The target is 3-methyladenine DNA glycosylase from Halobacteria.

Target sequence: MAEEHDHLRETDLAPLVDEYGELELTPADDLFERFVVSIVNQLISTEAARTIRARLFEQFEVTPDAMLTAEADALREVGLSPQKVEYVKNVAAWFEENDVTRERFTEMSDAAVTRELTDIRGVGDWTAKMVLMFGLGREDVFPVEDLAVRRGMEDLFGELTRAEMRTLAEAWSPYRSIATLYVWQHYVDGNSNVDDIVA

Starting minibinder sequence: MSKKTYKKLMKYAKKKFGIDEESPDYVLFLLAMDEAVIRAFGEKNPNYKDGDEQEDFELDEKFLKKLAKIYKKLKK

Folding the sequences together gives this model.
Amino acid sequence: MAEEHDHLRETDLAPLVDEYGELELTPADDLFERFVVSIVNQLISTEAARTIRARLFEQFEVTPDAMLTAEADALREVGLSPQKVEYVKNVAAWFEENDVTRERFTEMSDAAVTRELTDIRGVGDWTAKMVLMFGLGREDVFPVEDLAVRRGMEDLFGELTRAEMRTLAEAWSPYRSIATLYVWQHYVDGNSNVDDIVA
Amino acid sequence: MSKKTYKKLMKYAKKKFGIDEESPDYVLFLLAMDEAVIRAFGEKNPNYKDGDEQEDFELDEKFLKKLAKIYKKLKK
């Protein structure tokens, strides 16, 4: 019996927990790869992002060293804009310069991690929150910056400002990441795969 | 970009250029789309920073003309 789902059953998300079952947050095996995936996903549709990610991982080793040594034009050819090529290399350099591992973040709050990540050019609040959730498995992240989150919240609760969405989500603490999975699932309909949104 | 907006865009690509997700030029079209989206957000939101948040946008005539121009340039 999962504590996070029992908590959400006591909130206004109870009908979604009943409908979709116990959705689970599944962090990526490799933190750097998750960073790259999040950068690729910026601004474009999940369908377009999936194609670009598949080509990138097929043609390159997605490691900090490999990304730093890869030719910018070759990365462009898999479908990365010049900006995203720069951002991937910035994150790769940061990983190398700081010997980044998950253990770096073990005792850091979500806010402290976010501040550290968003110092990297190309990583803003949305990207940092995707890494928190899907790279580090942080269970209490509410990514209001995400379009699907906002659309799902509006479908569930009506028209809301982002501040009102943040306030409403406080009821889901300390499991706002899990709550977000239900909001995403609702947005894509029960017949769609939420993995397309989060991948 | 929402799934709905992406589907509309792919219908446009099919009608305008004969491109679908199995076409050899699909990745080139995605490059043009990514550039067009970034430029559209920059023009509409001059303080926008990449990676800061996700937004949907309008597939208006101005955007579609820009996209077509970028795609044709890349195809050459």

All structures and binding effects described here are computed, and none has been measured.

In round 1, the binder changes Tyr6Phe/Glu55Ser are predicted to be favorable. Phe6, in the first helix, keeps the tyrosine's contacts with target Ser45 and Glu47 and adds Ala48, whose methyl group suits a nonpolar ring. In the binder's loop, Ser55 gives up salt bridges to target Arg150 and Arg162, while the neighboring Asp50 and Gln54 gain hydrogen bonds to the target backbone. The gain cannot be assigned to either change alone. This design becomes the template, the best so far and the basis for the next round.

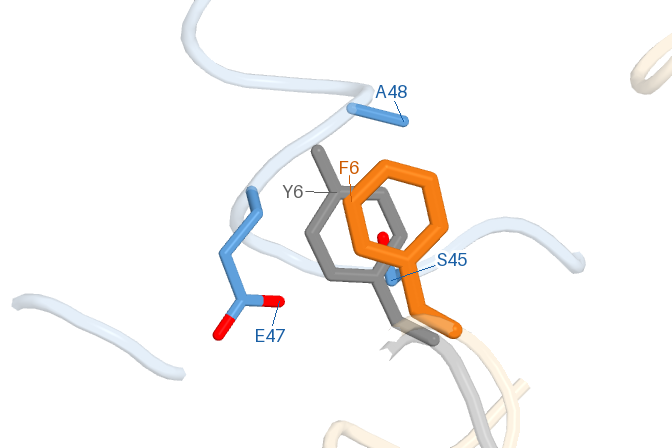
Tyr6Phe beside target Ser45, Glu47 and Ala48, with the old side chain in gray, the new one in orange and target residues in blue. Each close-up shows one of several predicted models, with close polar atoms joined by dashes; the text follows the consensus of the predictions, so the two can differ.

With Ile38Trp/Glu53His in round 2, the binder is expected to bind about as tightly as the template. Trp38, in the second helix, retains target Gln83 and also reaches Leu43. In the loop, His53 loses the glutamate's salt bridge to target Arg162, and binder Asp50 loses its contacts with target Tyr87 and Gly124. Added nonpolar contact may offset these losses. Neither change is kept.

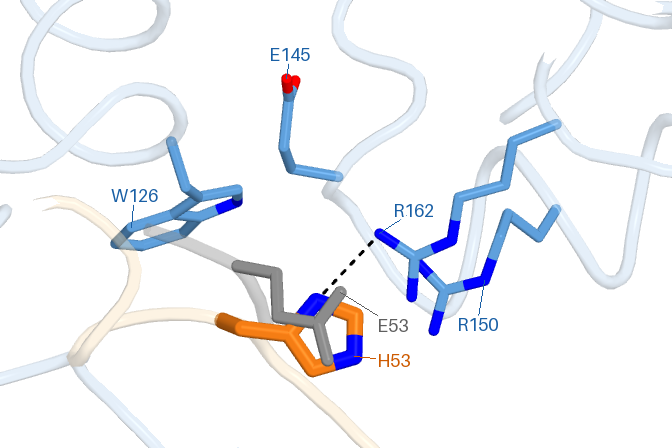
Glu53His with target Trp126, Glu145, Arg150 and Arg162.

In round 3, Phe41Trp/Asp52Ser appears to have little effect on predicted binding. Trp41, in the second helix, rests against target Leu43 as the phenylalanine does. Ser52 preserves the loop's hydrogen bond to target Trp126, which runs between backbones and needs no particular side chain. New loop contacts with target Gly124 and Arg150 bring no net benefit, and the template stands.

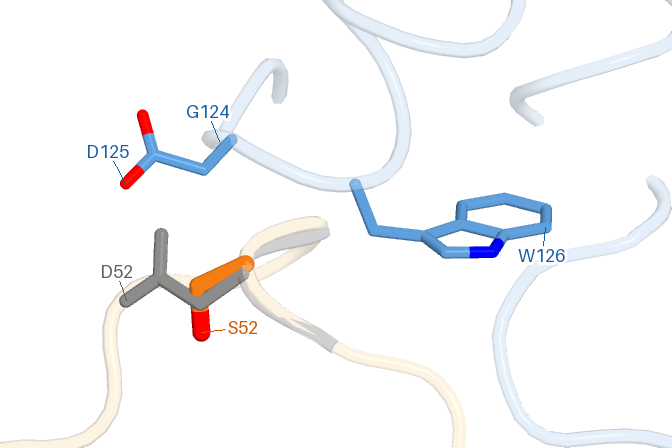
Asp52Ser with target Gly124, Asp125 and Trp126.

Round 4 introduces Val27Ile, which is modelled as roughly neutral. The extra carbon lets this second-helix residue touch target Val78 as well as Arg55, but the added contact seems too minor to matter. Val27 stays.

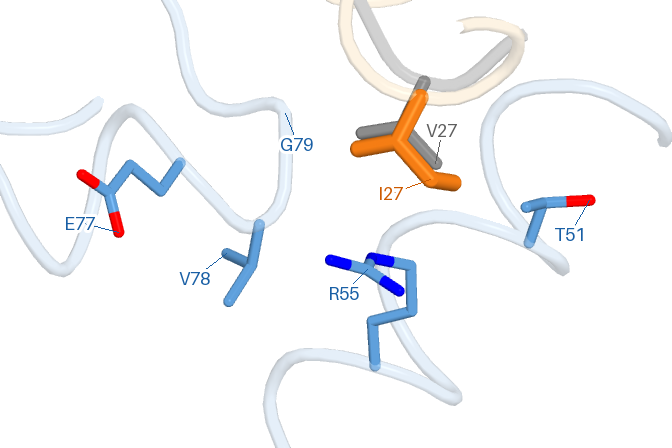
Val27Ile with target Thr51, Arg55, Glu77, Val78 and Gly79.

With Asp34Ser/Gln54Asp in round 5, the binder is expected to bind more tightly. Asp34, in the second helix, has hydrogen bonds to target Ser81 and a salt bridge to Lys84, whereas Ser34 only grazes these residues. In the loop, Asp54 loses the glutamine's hydrogen bonds to the backbone of target Asn41 and Leu43 and places a negative charge near Asp146. These contacts do not explain the improvement. One possibility is that shielding Asp34 from water costs more than its interactions repay. Both changes enter the template.

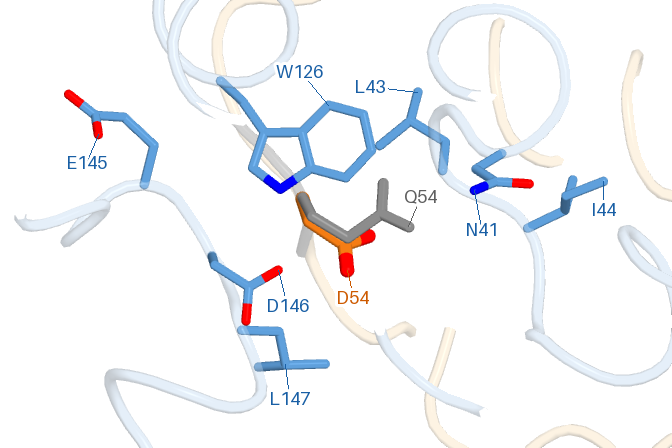
Gln54Asp with target Asn41, Leu43, Ile44, Trp126, Glu145, Asp146 and Leu147.

In round 6, Phe41Met appears to improve predicted binding. Both side chains lie against target Leu43, and binder Tyr48 loses its own contact with that leucine, so the gain does not come from a new partner. A flexible methionine may fit the branched leucine better than a rigid ring does. Met41 is carried forward.

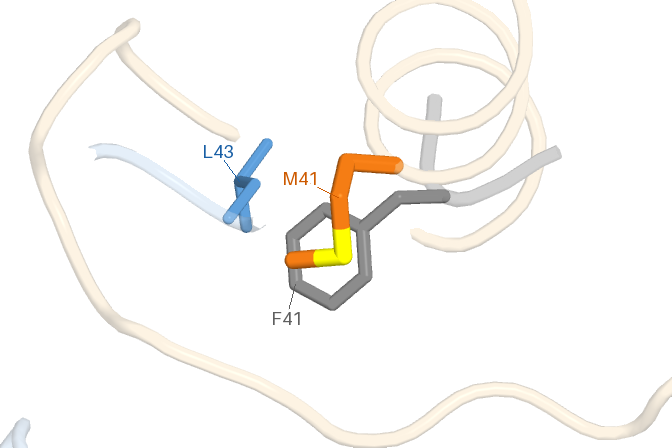
Phe41Met beside target Leu43.

Round 7 makes the reversal Asp54Gln, which is predicted to be favorable. The longer, neutral side chain again hydrogen-bonds to the backbone of target Asn41 and Leu43, touches Gln42 and removes the like-charge pairing with Asp146. An amide can donate hydrogen bonds to backbone carbonyls, which a charged carboxylate cannot. The result suggests that the gain in round 5 comes from Ser34 despite Asp54, although Asp34Ser is not tested alone. Gln54 returns to the template.

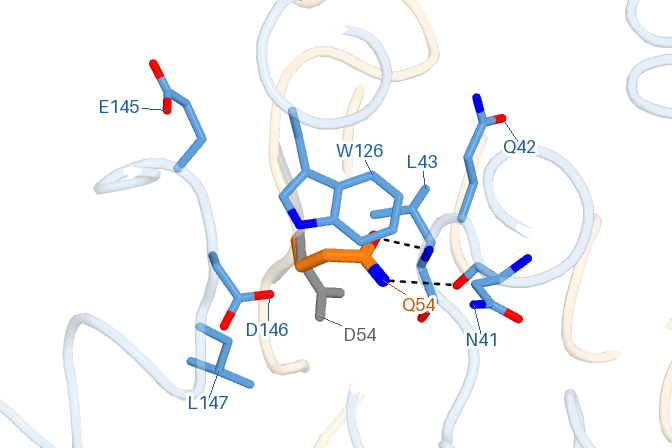
Asp54Gln with target Asn41, Gln42, Leu43, Trp126, Glu145, Asp146 and Leu147.

With Leu30Gln/Gln54Arg in round 8, the binder is expected to bind far less tightly. No reliable bound arrangement emerges, so only the old contacts can inform the explanation. Leu30, in the second helix, covers target Ala48, Thr51 and Ile52, a largely nonpolar patch that is a poor match for an amide. Arginine may also be too long for the site where Gln54 meets the target backbone. Either change could be responsible, and both are discarded.

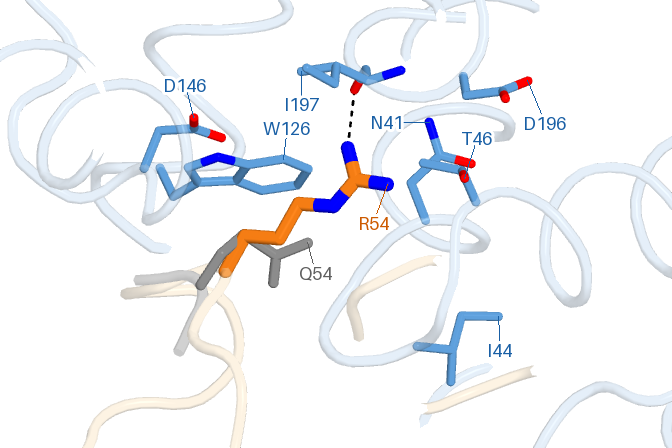
Gln54Arg with target Asn41, Ile44, Thr46, Trp126, Asp146, Asp196 and Ile197.

In round 9, Leu31Ala appears to leave predicted binding about the same. The shortened side chain in the second helix keeps target Gly79 but loses Leu80. Elsewhere, binder Val27 reaches target Val78, and binder Ser34 and Lys49 gain hydrogen bonds to target Lys84 and the Thr118 backbone, respectively. The leucine's bulk seems dispensable, but removing it offers no advantage and the template is unchanged.

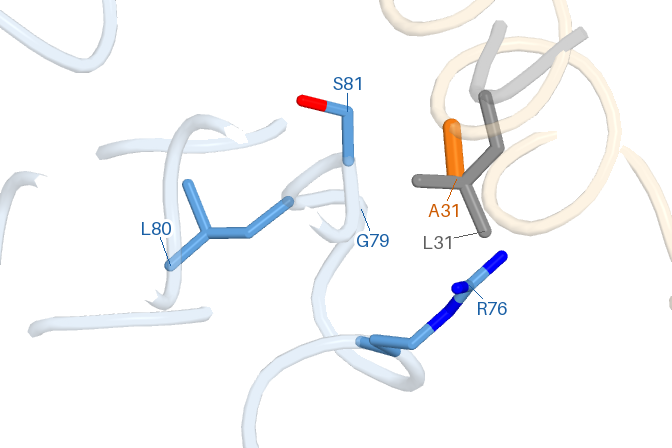
Leu31Ala with target Arg76, Gly79, Leu80 and Ser81.

Round 10 combines Phe6Val/Glu35Arg, which is computed to be strongly unfavorable. The complex cannot be modelled with confidence. Valine is probably too short to span target Ser45, Glu47 and Ala48 as the ring does. In the second helix, arginine replaces a glutamate that hydrogen-bonds to target Gln83, reversing the charge next to a segment that includes Lys84. The two effects cannot be separated, and neither change is kept.

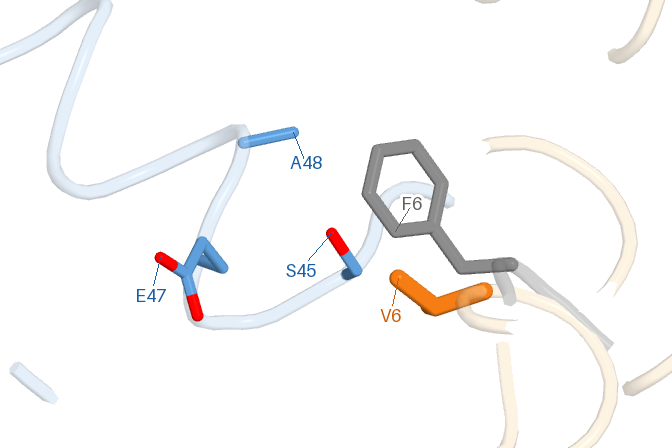
Phe6Val with target Ser45, Glu47 and Ala48.

With Val27Ile on the current template in round 11, the binder is expected to bind about as tightly. This time isoleucine contacts only target Arg55, just as valine does. Together with round 4, this suggests that the position accepts either branched side chain. Val27 is retained.

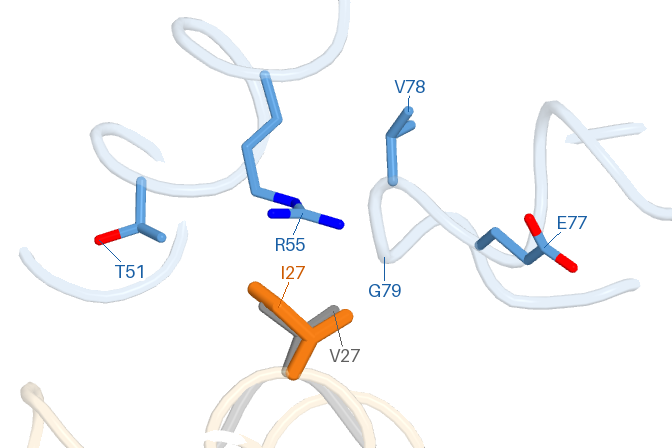
Val27Ile with target Thr51, Arg55, Glu77, Val78 and Gly79.

In round 12, Leu31Glu/Gly42Pro appears to improve predicted binding. Glu31 keeps the contact with target Gly79 and trades Leu80 for a salt bridge to Arg76. Position 42, in the second helix, has no lasting target contact before or after, so proline would have to act through the binder's own shape. Binder Ile38 also gains contact with target Lys84, and the Val27 and Ser34 contacts seen in round 9 reappear. The salt bridge is a plausible source of the gain, but proline may contribute. Both changes join the template.

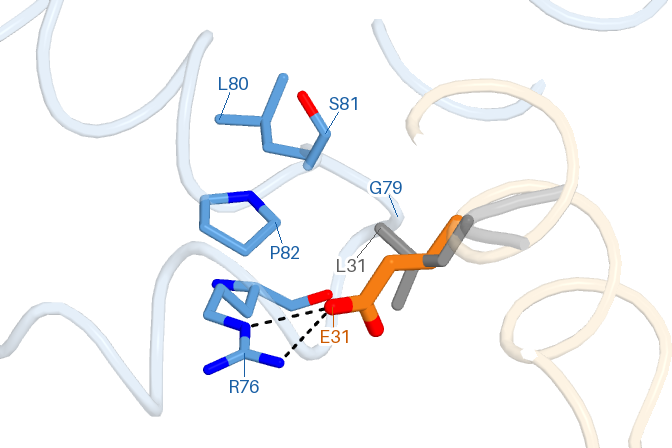
Leu31Glu with target Arg76, Gly79, Leu80, Ser81 and Pro82.

Round 13 introduces Gly51Glu/Asp56Glu, both in the loop, and the predicted effect is strongly unfavorable. Gly51 hydrogen-bonds through its backbone to target Trp126 and Thr127. Glu51 loses these bonds and makes only glancing contact with target Tyr87, Arg121 and Gly122, which suggests that the close approach leaves no room for a side chain. Glu56 keeps target Leu147 but loses the aspartate's salt bridge to Arg151, despite having the same charge. Binder Ser34, Lys49 and Asp50 also lose hydrogen bonds. Either change may contribute, and the template stands.

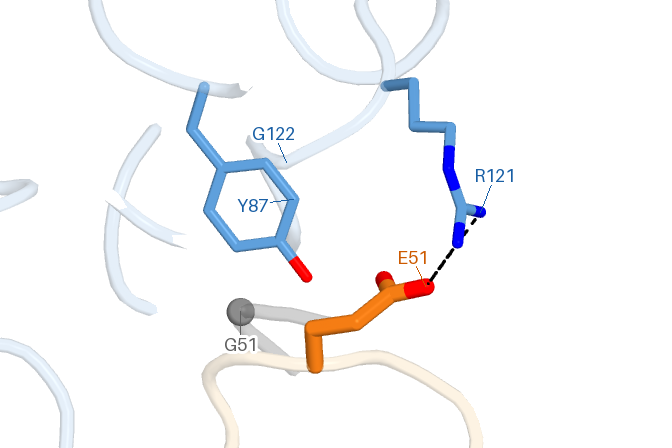
Gly51Glu with target Tyr87, Arg121 and Gly122, the old binder being superimposed on the new pose.

With Asp52His in round 14, the binder is expected to bind far less tightly. Asp52 hydrogen-bonds to the backbone of target Asp125 and Trp126, whereas His52 merely brushes Gly124 and Trp126. Moving the negative charge away from target Asp125 evidently does not compensate. Because serine preserves the Trp126 bond in round 3, the likelier problem is the bulk of the ring rather than the missing carboxylate. Asp52 stays.

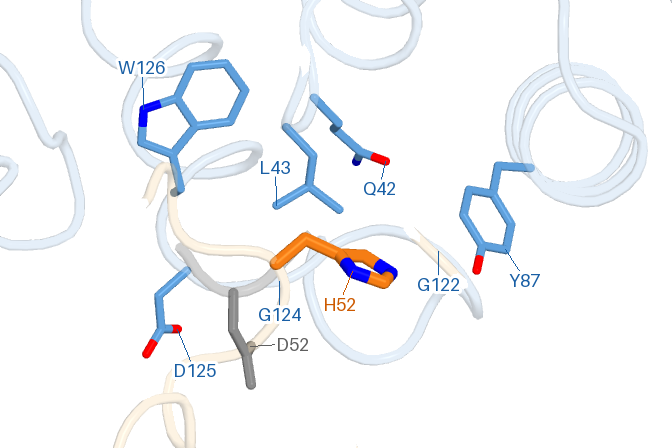
Asp52His with target Gln42, Leu43, Tyr87, Gly122, Gly124, Asp125 and Trp126.

In round 15, Glu35Tyr/Asp56Tyr appears to impair predicted binding severely. Tyr35 keeps target Pro82 and adds Gln83, but Tyr56 loses both Leu147 and the salt bridge to Arg151, leaving only slight contact with Arg150. Binder Gly51 also loses its backbone pairing with target Trp126 and Thr127, and binder Phe57 leaves target Leu43. The losses cluster in the loop, which points toward Tyr56 without isolating it. Neither change is kept.

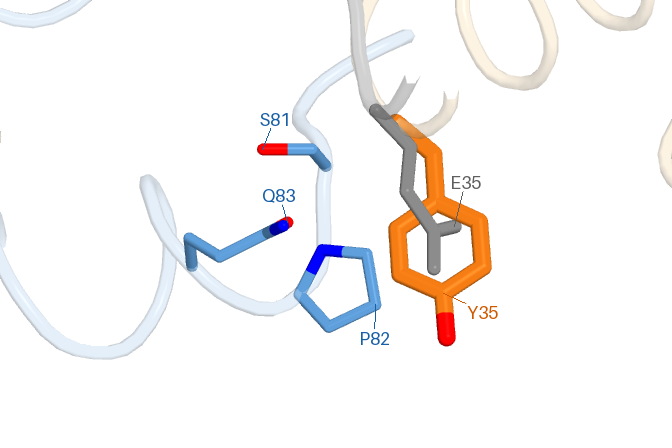
Glu35Tyr with target Ser81, Pro82 and Gln83.

The best design overall is the template from round 12, which differs from the start by Tyr6Phe/Leu31Glu/Asp34Ser/Phe41Met/Gly42Pro/Glu55Ser. It is predicted to bind far better than the starting design, and its interface is modelled with confidence.

Final sequence: MSKKTFKKLMKYAKKKFGIDEESPDYVLFLEAMSEAVIRAMPEKNPNYKDGDEQSDFELDEKFLKKLAKIYKKLKK

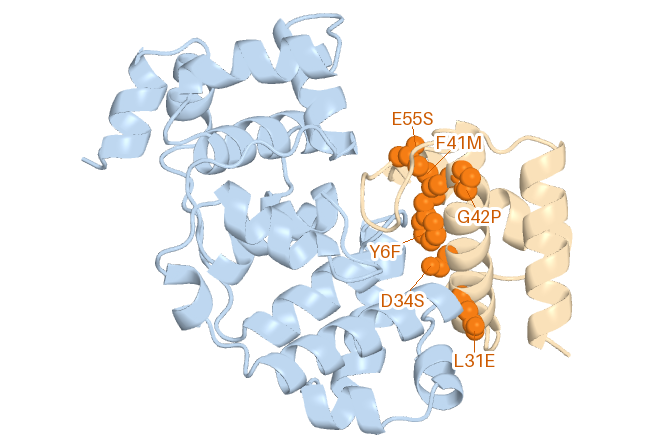
The final complex, with the target in pale blue, the binder in pale orange and the side chains that differ from the start as orange spheres.

For this target, the predictions favor a binder that combines nonpolar helical contacts with a closely fitted loop. On the helices, the preferred arrangement has an aromatic ring at position 6 over target Ser45, Glu47 and Ala48, and leucine at 30 over target Ala48, Thr51 and Ile52. Methionine is favored over phenylalanine at 41, where it joins binder Val37, Ile38 and Phe57 around target Leu43. A small polar residue at 34 near target Lys84 and a glutamate at 31 facing target Arg76 also appear suitable, although each comes from a paired change. Position 27 takes valine or isoleucine equally well.

In the loop, the predictions favor glycine at 51 and a small residue at 52, which let the backbone pair with target Trp126 and Thr127. They also favor glutamine at 54 for the backbone of target Asn41 and Leu43, and aspartate at 56 for target Arg151. The clearest choices to avoid are histidine at 52 and aspartate at 54. Paired changes also argue, less directly, against valine at 6, glutamine at 30, arginine or tyrosine at 35, arginine at 54 and larger side chains at 51 or 56.